# Side-chain swaps in a minibinder against a Rhizobium DUF4304 protein

A tryptophan on a loop marks the binding site of this target, a DUF4304 domain-containing protein from an unclassified Rhizobium. The starting design is a helical minibinder of 82 residues. All structures and outcomes here are computed rather than measured, so every effect on binding is a prediction.

Target sequence: MTADRDIVLDAVTEEARANGYKPVGKVYFYKEHPEVICVLNLQRSAWGPQHYLNAGVTFTRLATSKRPKFSGLHILWRADSLVLGERKSALSKALDLEVAMNDAERHRAIREETFRHAFAHLAECANEAKSLELAERIGAAVKQAVFAHKETENADSH

Starting binder: SEEEIDEKLDDLENDILFKGIEAEKKGKDSSLYNKLVEQFEKVFDSPDKKEELKNLIKLAKKFNVEGDKDIKKLIKLLEEML

Predicted complex (target, then binder):
Amino acid sequence: MTADRDIVLDAVTEEARANGYKPVGKVYFYKEHPEVICVLNLQRSAWGPQHYLNAGVTFTRLATSKRPKFSGLHILWRADSLVLGERKSALSKALDLEVAMNDAERHRAIREETFRHAFAHLAECANEAKSLELAERIGAAVKQAVFAHKETENADSH
Amino acid sequence: SEEEIDEKLDDLENDILFKGIEAEKKGKDSSLYNKLVEQFEKVFDSPDKKEELKNLIKLAKKFNVEGDKDIKKLIKLLEEML
Repeated sequence: MTADRDIVLDAVTEEARANGYKPVGKVYFYKEHPEVICVLNLQRSAWGPQHYLNAGVTFTRLATSKRPKFSGLHILWRADSLVLGERKSALSKALDLEVAMNDAERHRAIREETFRHAFAHLAECANEAKSLELAERIGAAVKQAVFAHKETENADSH
Repeated sequence: SEEEIDEKLDDLENDILFKGIEAEKKGKDSSLYNKLVEQFEKVFDSPDKKEELKNLIKLAKKFNVEGDKDIKKLIKLLEEML
């Protein structure tokens, strides 16, 4: 539903701007550093009236675009799914329009939880090494391409 | 609209991408999901998106030998975009 998505998008967009991210299109948000590009993507589920917050980084030495799609990132995670367990996370609840919540409460929850589980982590990703340290700590997916190019760099460091 | 179609394709690709990531975390086979993501990328890169979308649908049908409910829904949603 378009109106319900706008409420979620508005909260995510406000928090992204507060963290220095630039929106490109409607659902992608970017912040550039010399070695990495930090990305947030708001995704609508194909399986119901809920949303996901996809976060990650691309390494500029490997990037083919300054505006990669989420599938093109080298470190990836889903902010609303970082906590594994029986209970739905606070972020996942706020992103799910079937969960009863007034608009002010939903807006606040989305902003707070998007910061906690996406932008706070992304703020640690100022370079390749810090991004890999974060990925290990939170269990983010890391593409193998990162390691192939890393071996080339090591060979040059004689 | 073309923008709405691209957004839906991106959303669907990301669903499949994370199914592959979740499968790997559980020690399960992720190869179908990885192949589907590769074919999604060909759709985005193609000057003839409808032709590559047909190839994506064919691939999903060919490899969904166990009748996965989520892949069946993916196929239906993709066919509606043609």

Binder helix 1 supplies most of the interface, meeting target residues that include Y28, Q43, F70 and the loop tryptophan, W47. Helix 2 reaches target K69 and S71, while helix 4 also rests against W47. Each candidate is built from and compared with the best design so far, called the reference.

## 1. E7->L/I21->M

This pair of helix 1 swaps scores level with the starting design. Binder E7 only grazes target R5, whereas L7 lies against target V27. M21 keeps the isoleucine's contact with target A141 and adds L76. Elsewhere, binder D11 gains a hydrogen bond to the target R44 backbone, but binder F18 loses target F70 and W77. Gains and losses may cancel, and neither swap is kept.

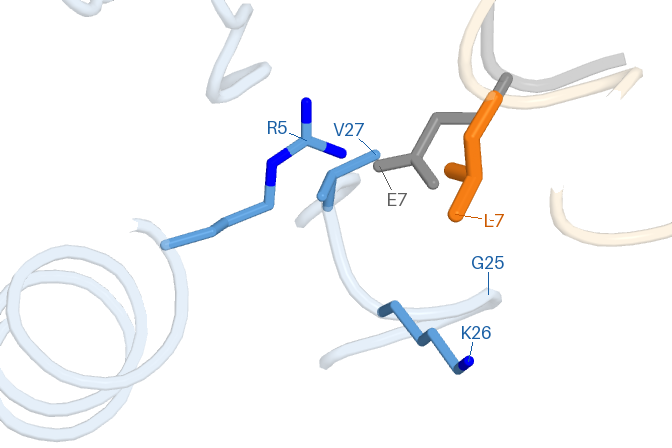
E7->L near target R5, K26 and V27, with the old side chain gray, the new one orange and target residues blue. The close-ups each come from a single predicted structure, whose polar contacts are dashed; only those that persist from model to model count as bonds in the text.

## 2. K73->H

Histidine at this helix 4 position leaves the ranking essentially unchanged. Like the lysine, it hydrogen-bonds to the backbone of target A46 and leans on W47, so it appears to do the same job. The reference keeps K73.

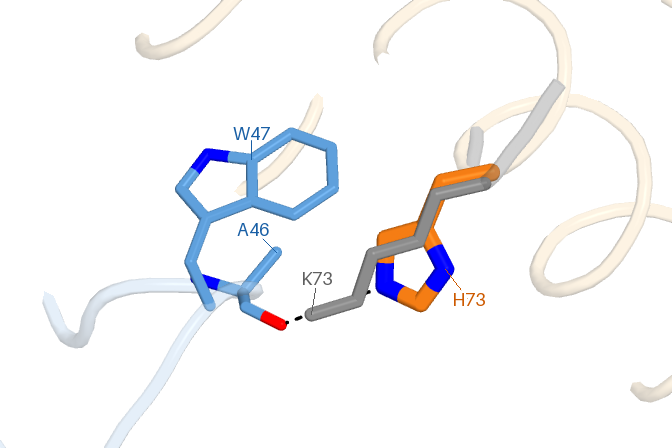
K73->H beside target A46 and W47.

## 3. F18->D

The candidate ranks far lower and is discarded. In the reference, F18 extends from helix 1 to target F70, W77 and R78. With aspartate, the binder cannot be placed reliably, so there are no new contacts to read. A short, charged group is probably a poor substitute for a ring among aromatic neighbors, even with an arginine nearby.

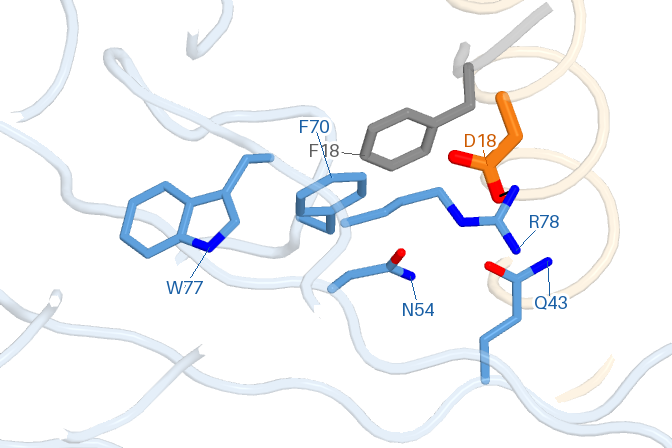
F18->D with target F70, W77 and R78.

## 4. E7->D/D70->E

Exchanging these acids makes no appreciable difference. Binder position 7 goes from brushing target R5 to brushing K26, and position 70 on helix 4 touches target W47 at either length. Both swaps preserve charge, and neither is carried forward.

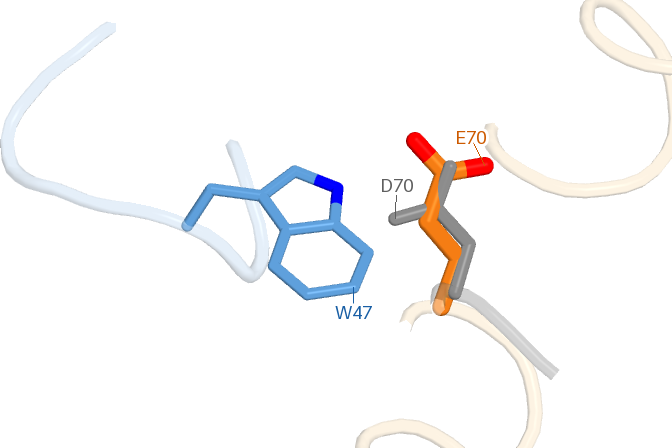
D70->E beside target W47.

## 5. F18->Y

Tyrosine scores about even with phenylalanine, which stays. Binder Y18 retains contact with target R78 but not with F70 or W77. The contacts alone do not explain why this costs nothing, although keeping an aromatic ring may matter.

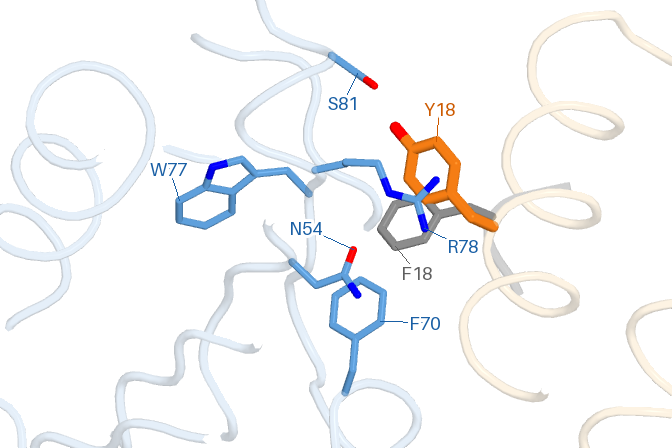
F18->Y among target N54, F70, W77 and R78.

## 6. F18->Q

With glutamine, the design scores below the reference and is set aside. Binder Q18 keeps target R78 and loses F70 and W77, while binder I21 picks up target L76. Tyrosine has the same remaining partner without the penalty, which suggests that a broad, rigid ring offers something a flexible polar amide lacks.

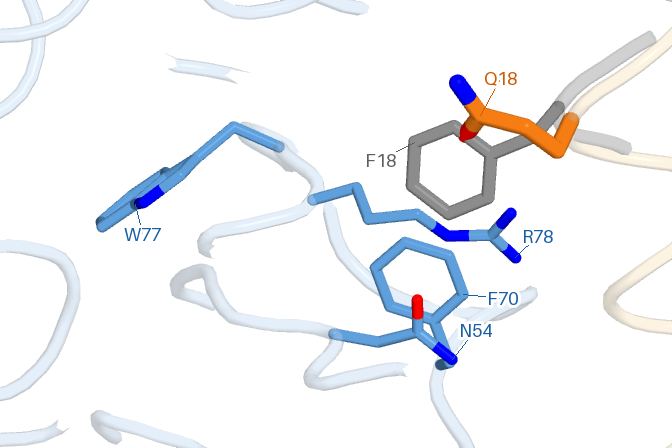
F18->Q among target N54, F70, W77 and R78.

## 7. E41->Q

This helix 2 swap ranks alongside the reference and is not adopted. Binder E41 forms a salt bridge with target K69 and a hydrogen bond with S71. Neutral glutamine keeps only the hydrogen bond, so the charge pair seems to add little to predicted binding.

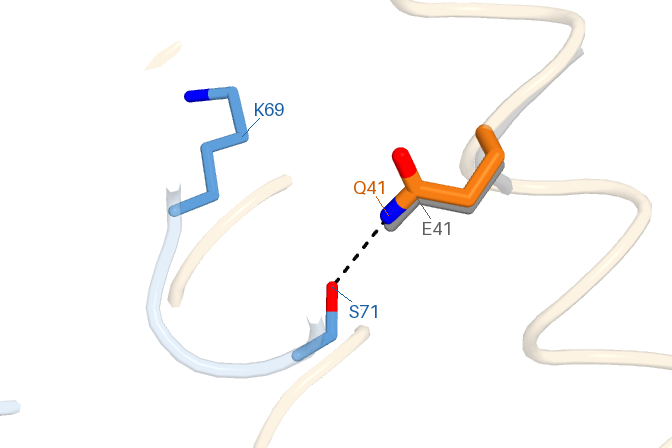
E41->Q near target K69 and S71.

## 8. F18->D/K25->H

Together these swaps score far below the reference, and both are dropped. Binder F18 normally meets the target's aromatic patch, and K25, farther along helix 1, hydrogen-bonds to the target G139 backbone. The candidate yields no trustworthy arrangement of the complex. Since F18->D alone causes a large fall, the effect of H25 cannot be judged.

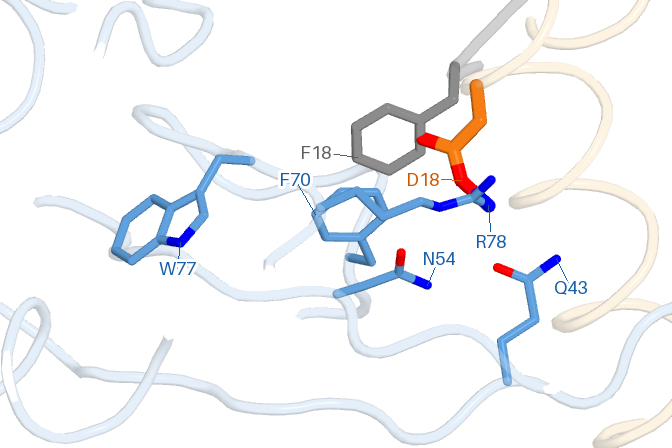
The F18->D swap of this pair, with target F70, W77 and R78.

## 9. D15->Q/K19->R

The result is a tie, and the reference stands. On helix 1, binder D15 hydrogen-bonds to target Q43, W47 and the A46 backbone. Q15 keeps the backbone bond and still lies against W47, but trades the other bonds for one to target Y52. Binder R19 gives up the lysine's contact with W47 and finds no lasting partner. This region apparently tolerates some rearrangement.

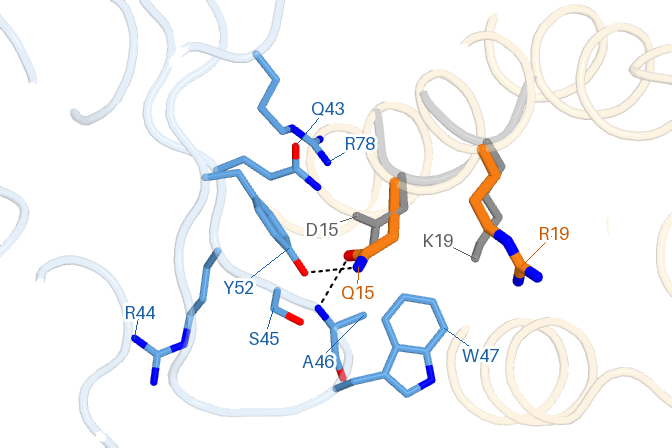
D15->Q/K19->R near target Q43, A46, W47 and Y52.

## 10. E7->R/D11->M

This candidate ranks much lower and is rejected. Binder R7 loses the glutamate's faint contact with target R5. M11 keeps the aspartate's backbone hydrogen bond and packing with target Q43 and adds R44, while binder D15 gains a salt bridge to target R78.

These contacts do not account for the fall. One possibility is electrostatic: the swaps remove two acids from helix 1 and add a positive charge near target R5, K26 and R44. Neither swap can be blamed individually.

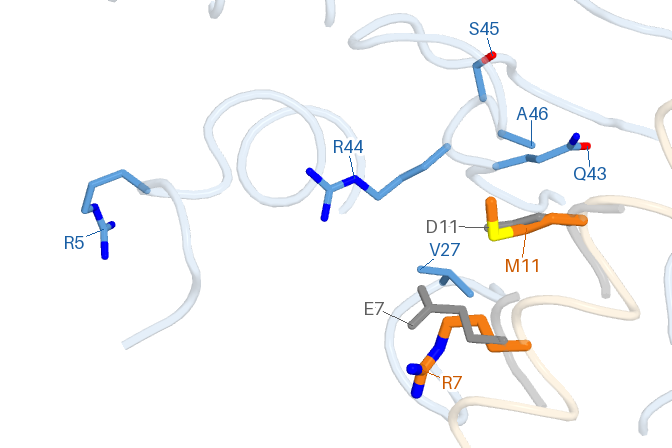
E7->R/D11->M near target R5, V27, Q43 and R44.

## 11. F18->W

Tryptophan scores above the reference. Binder W18 preserves the phenylalanine's contacts with target F70, W77 and R78, extends to L76 and hydrogen-bonds to N54. Binder D11 also gains a hydrogen bond to the target R44 backbone.

The indole probably suits this patch because it combines a larger aromatic face with an NH donor. That reading fits the series, in which tyrosine matches phenylalanine while the nonaromatic glutamine and aspartate fall behind. The W18 design becomes the reference.

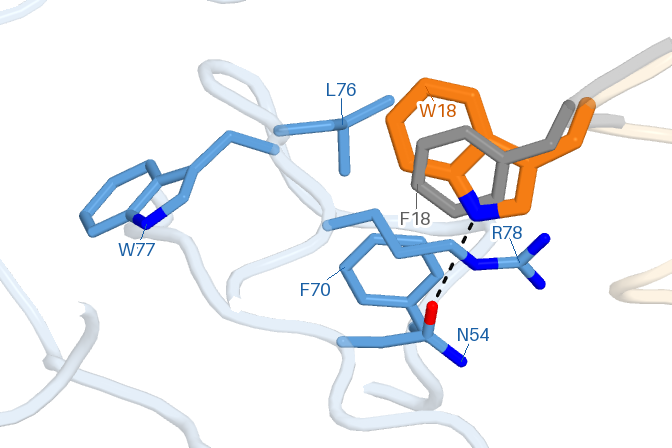
F18->W among target N54, F70, L76, W77 and R78.

## 12. E24->K

Reversing this charge on helix 1 leaves the design level with the new reference. Neither side chain holds a persistent contact with the target, which is consistent with the lack of effect. E24 remains.

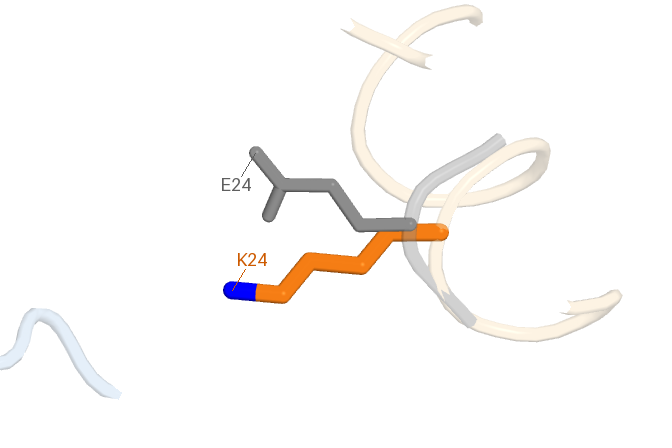
E24->K, with no target residue near enough to be drawn.

## 13. D11->P/E41->L

The pair scores far below the reference and goes no further. Binder P11 retains the contacts with target Q43 but loses the aspartate's packing and hydrogen bond with R44. Binder L41 gives up the salt bridge to target K69 and the hydrogen bond to S71, which it now only skims. Proline may strain helix 1, and leucine cannot satisfy polar partners, but their shares of the loss are unknown.

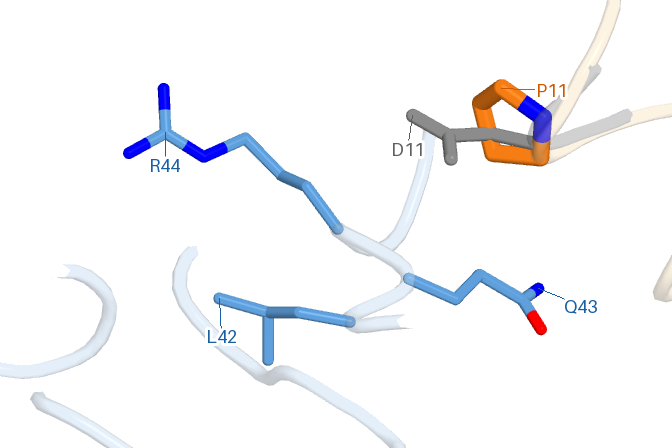
D11->P beside target L42, Q43 and R44.

## 14. E7->Q/D10->S

These swaps rank lower, so the reference is retained. Binder position 7 moves from a glancing contact with target K26 to a firmer one with V27. A helical turn away, binder D10 hydrogen-bonds to and rests against target Y28, which the shorter S10 scarcely reaches. Losing that bond is a plausible cause, as is removing negative charge, but neither swap is tested alone.

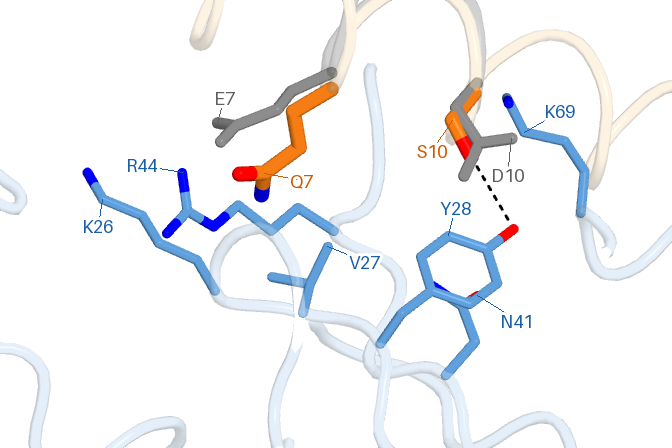
E7->Q/D10->S near target K26, V27 and Y28.

## 15. E7->I/K73->H

This combination ranks higher than the reference. Where binder E7 hardly meets target K26, I7 settles against both K26 and V27. Binder K73 touches only target W47 in the current reference, and H73 adds packing and a backbone hydrogen bond with target A46. Binder D11 also gains a salt bridge to target R5.

Branched, nonpolar isoleucine plausibly complements the valine and the hydrocarbon stem of the target lysine. It is tempting to credit I7, because K73->H is neutral in candidate 2, but that comparison lacks W18 and starts from different lysine contacts. The gain belongs to the pair, and both swaps enter the reference.

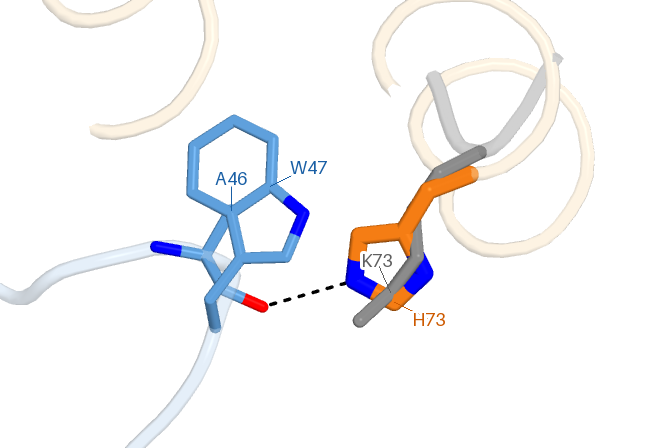
The K73->H swap of this pair, beside target A46 and W47.

## 16. K25->R

Arginine scores on a par with lysine and is not kept. Either binder side chain hydrogen-bonds to the backbone of target G139, so the two long, basic donors appear interchangeable here.

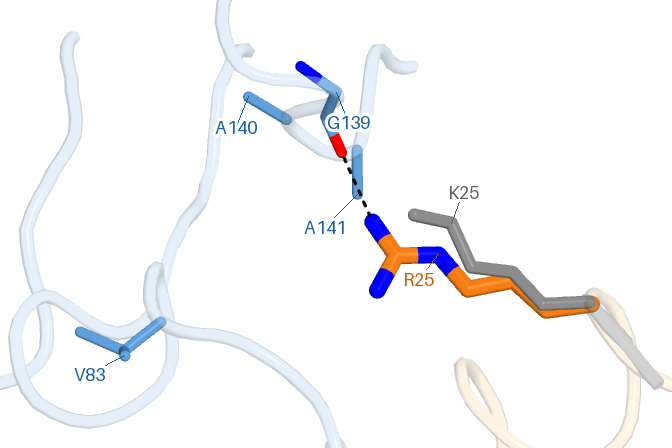
K25->R near target G139, A140 and A141.

## 17. E13->M

The ranking holds steady with methionine. On helix 1, binder E13 hydrogen-bonds to target S71, whereas M13 simply lies against it. Binder E41 loses its salt bridge to target K69, and binder H73 its packing with target A46. These interactions may be minor or offset by the new contact, and the reference keeps E13.

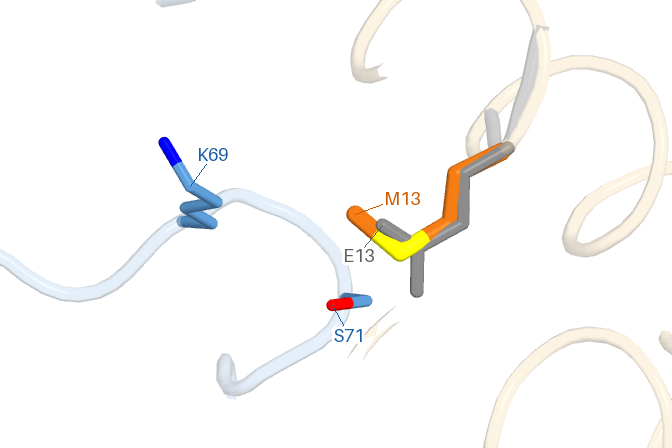
E13->M near target K69 and S71.

## The final design

The best design overall is candidate 15, which carries E7->I/F18->W/K73->H. It ranks higher than the starting binder, and its interface is predicted with confidence.

Final binder: SEEEIDIKLDDLENDILWKGIEAEKKGKDSSLYNKLVEQFEKVFDSPDKKEELKNLIKLAKKFNVEGDKDIKHLIKLLEEML

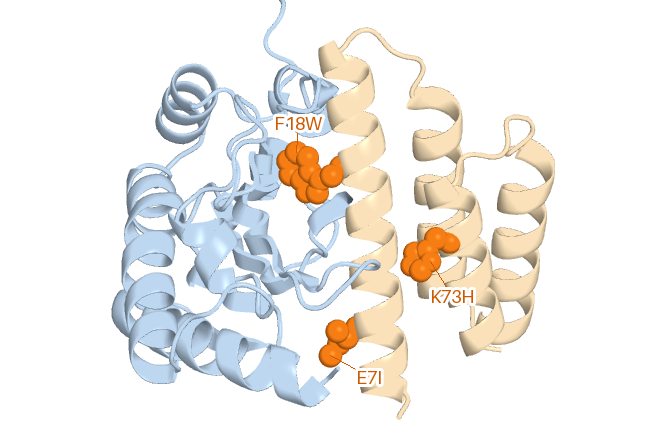
The final complex, with the target pale blue, the binder pale orange and the changed side chains I7, W18 and H73 as orange spheres.

## What this target wants from a binder

The predictions most clearly favor a large aromatic residue at binder position 18. Tryptophan leads those tried, covering target F70, L76, W77 and R78 while hydrogen-bonding to N54. They also favor isoleucine at position 7, against target K26 and V27, together with histidine at 73, against target A46 and W47.

The favored design keeps a polar stretch on helix 1: binder D10 bonds to target Y28, D11 to target R5, Q43 and R44, and N14 to target N41. Binder L17 and F44 supply nonpolar contacts, although they, like N14, are untested. Binder positions 13, 15, 19, 21, 24, 25, 41 and 70 each tolerate at least one alternative without a gain.

The predictions disfavor glutamine and especially aspartate at position 18. Every candidate that replaces binder D10 or D11 also ranks lower, always with a second swap present, so the cautious choice is to keep both acids and avoid proline or added positive charge in that part of the helix.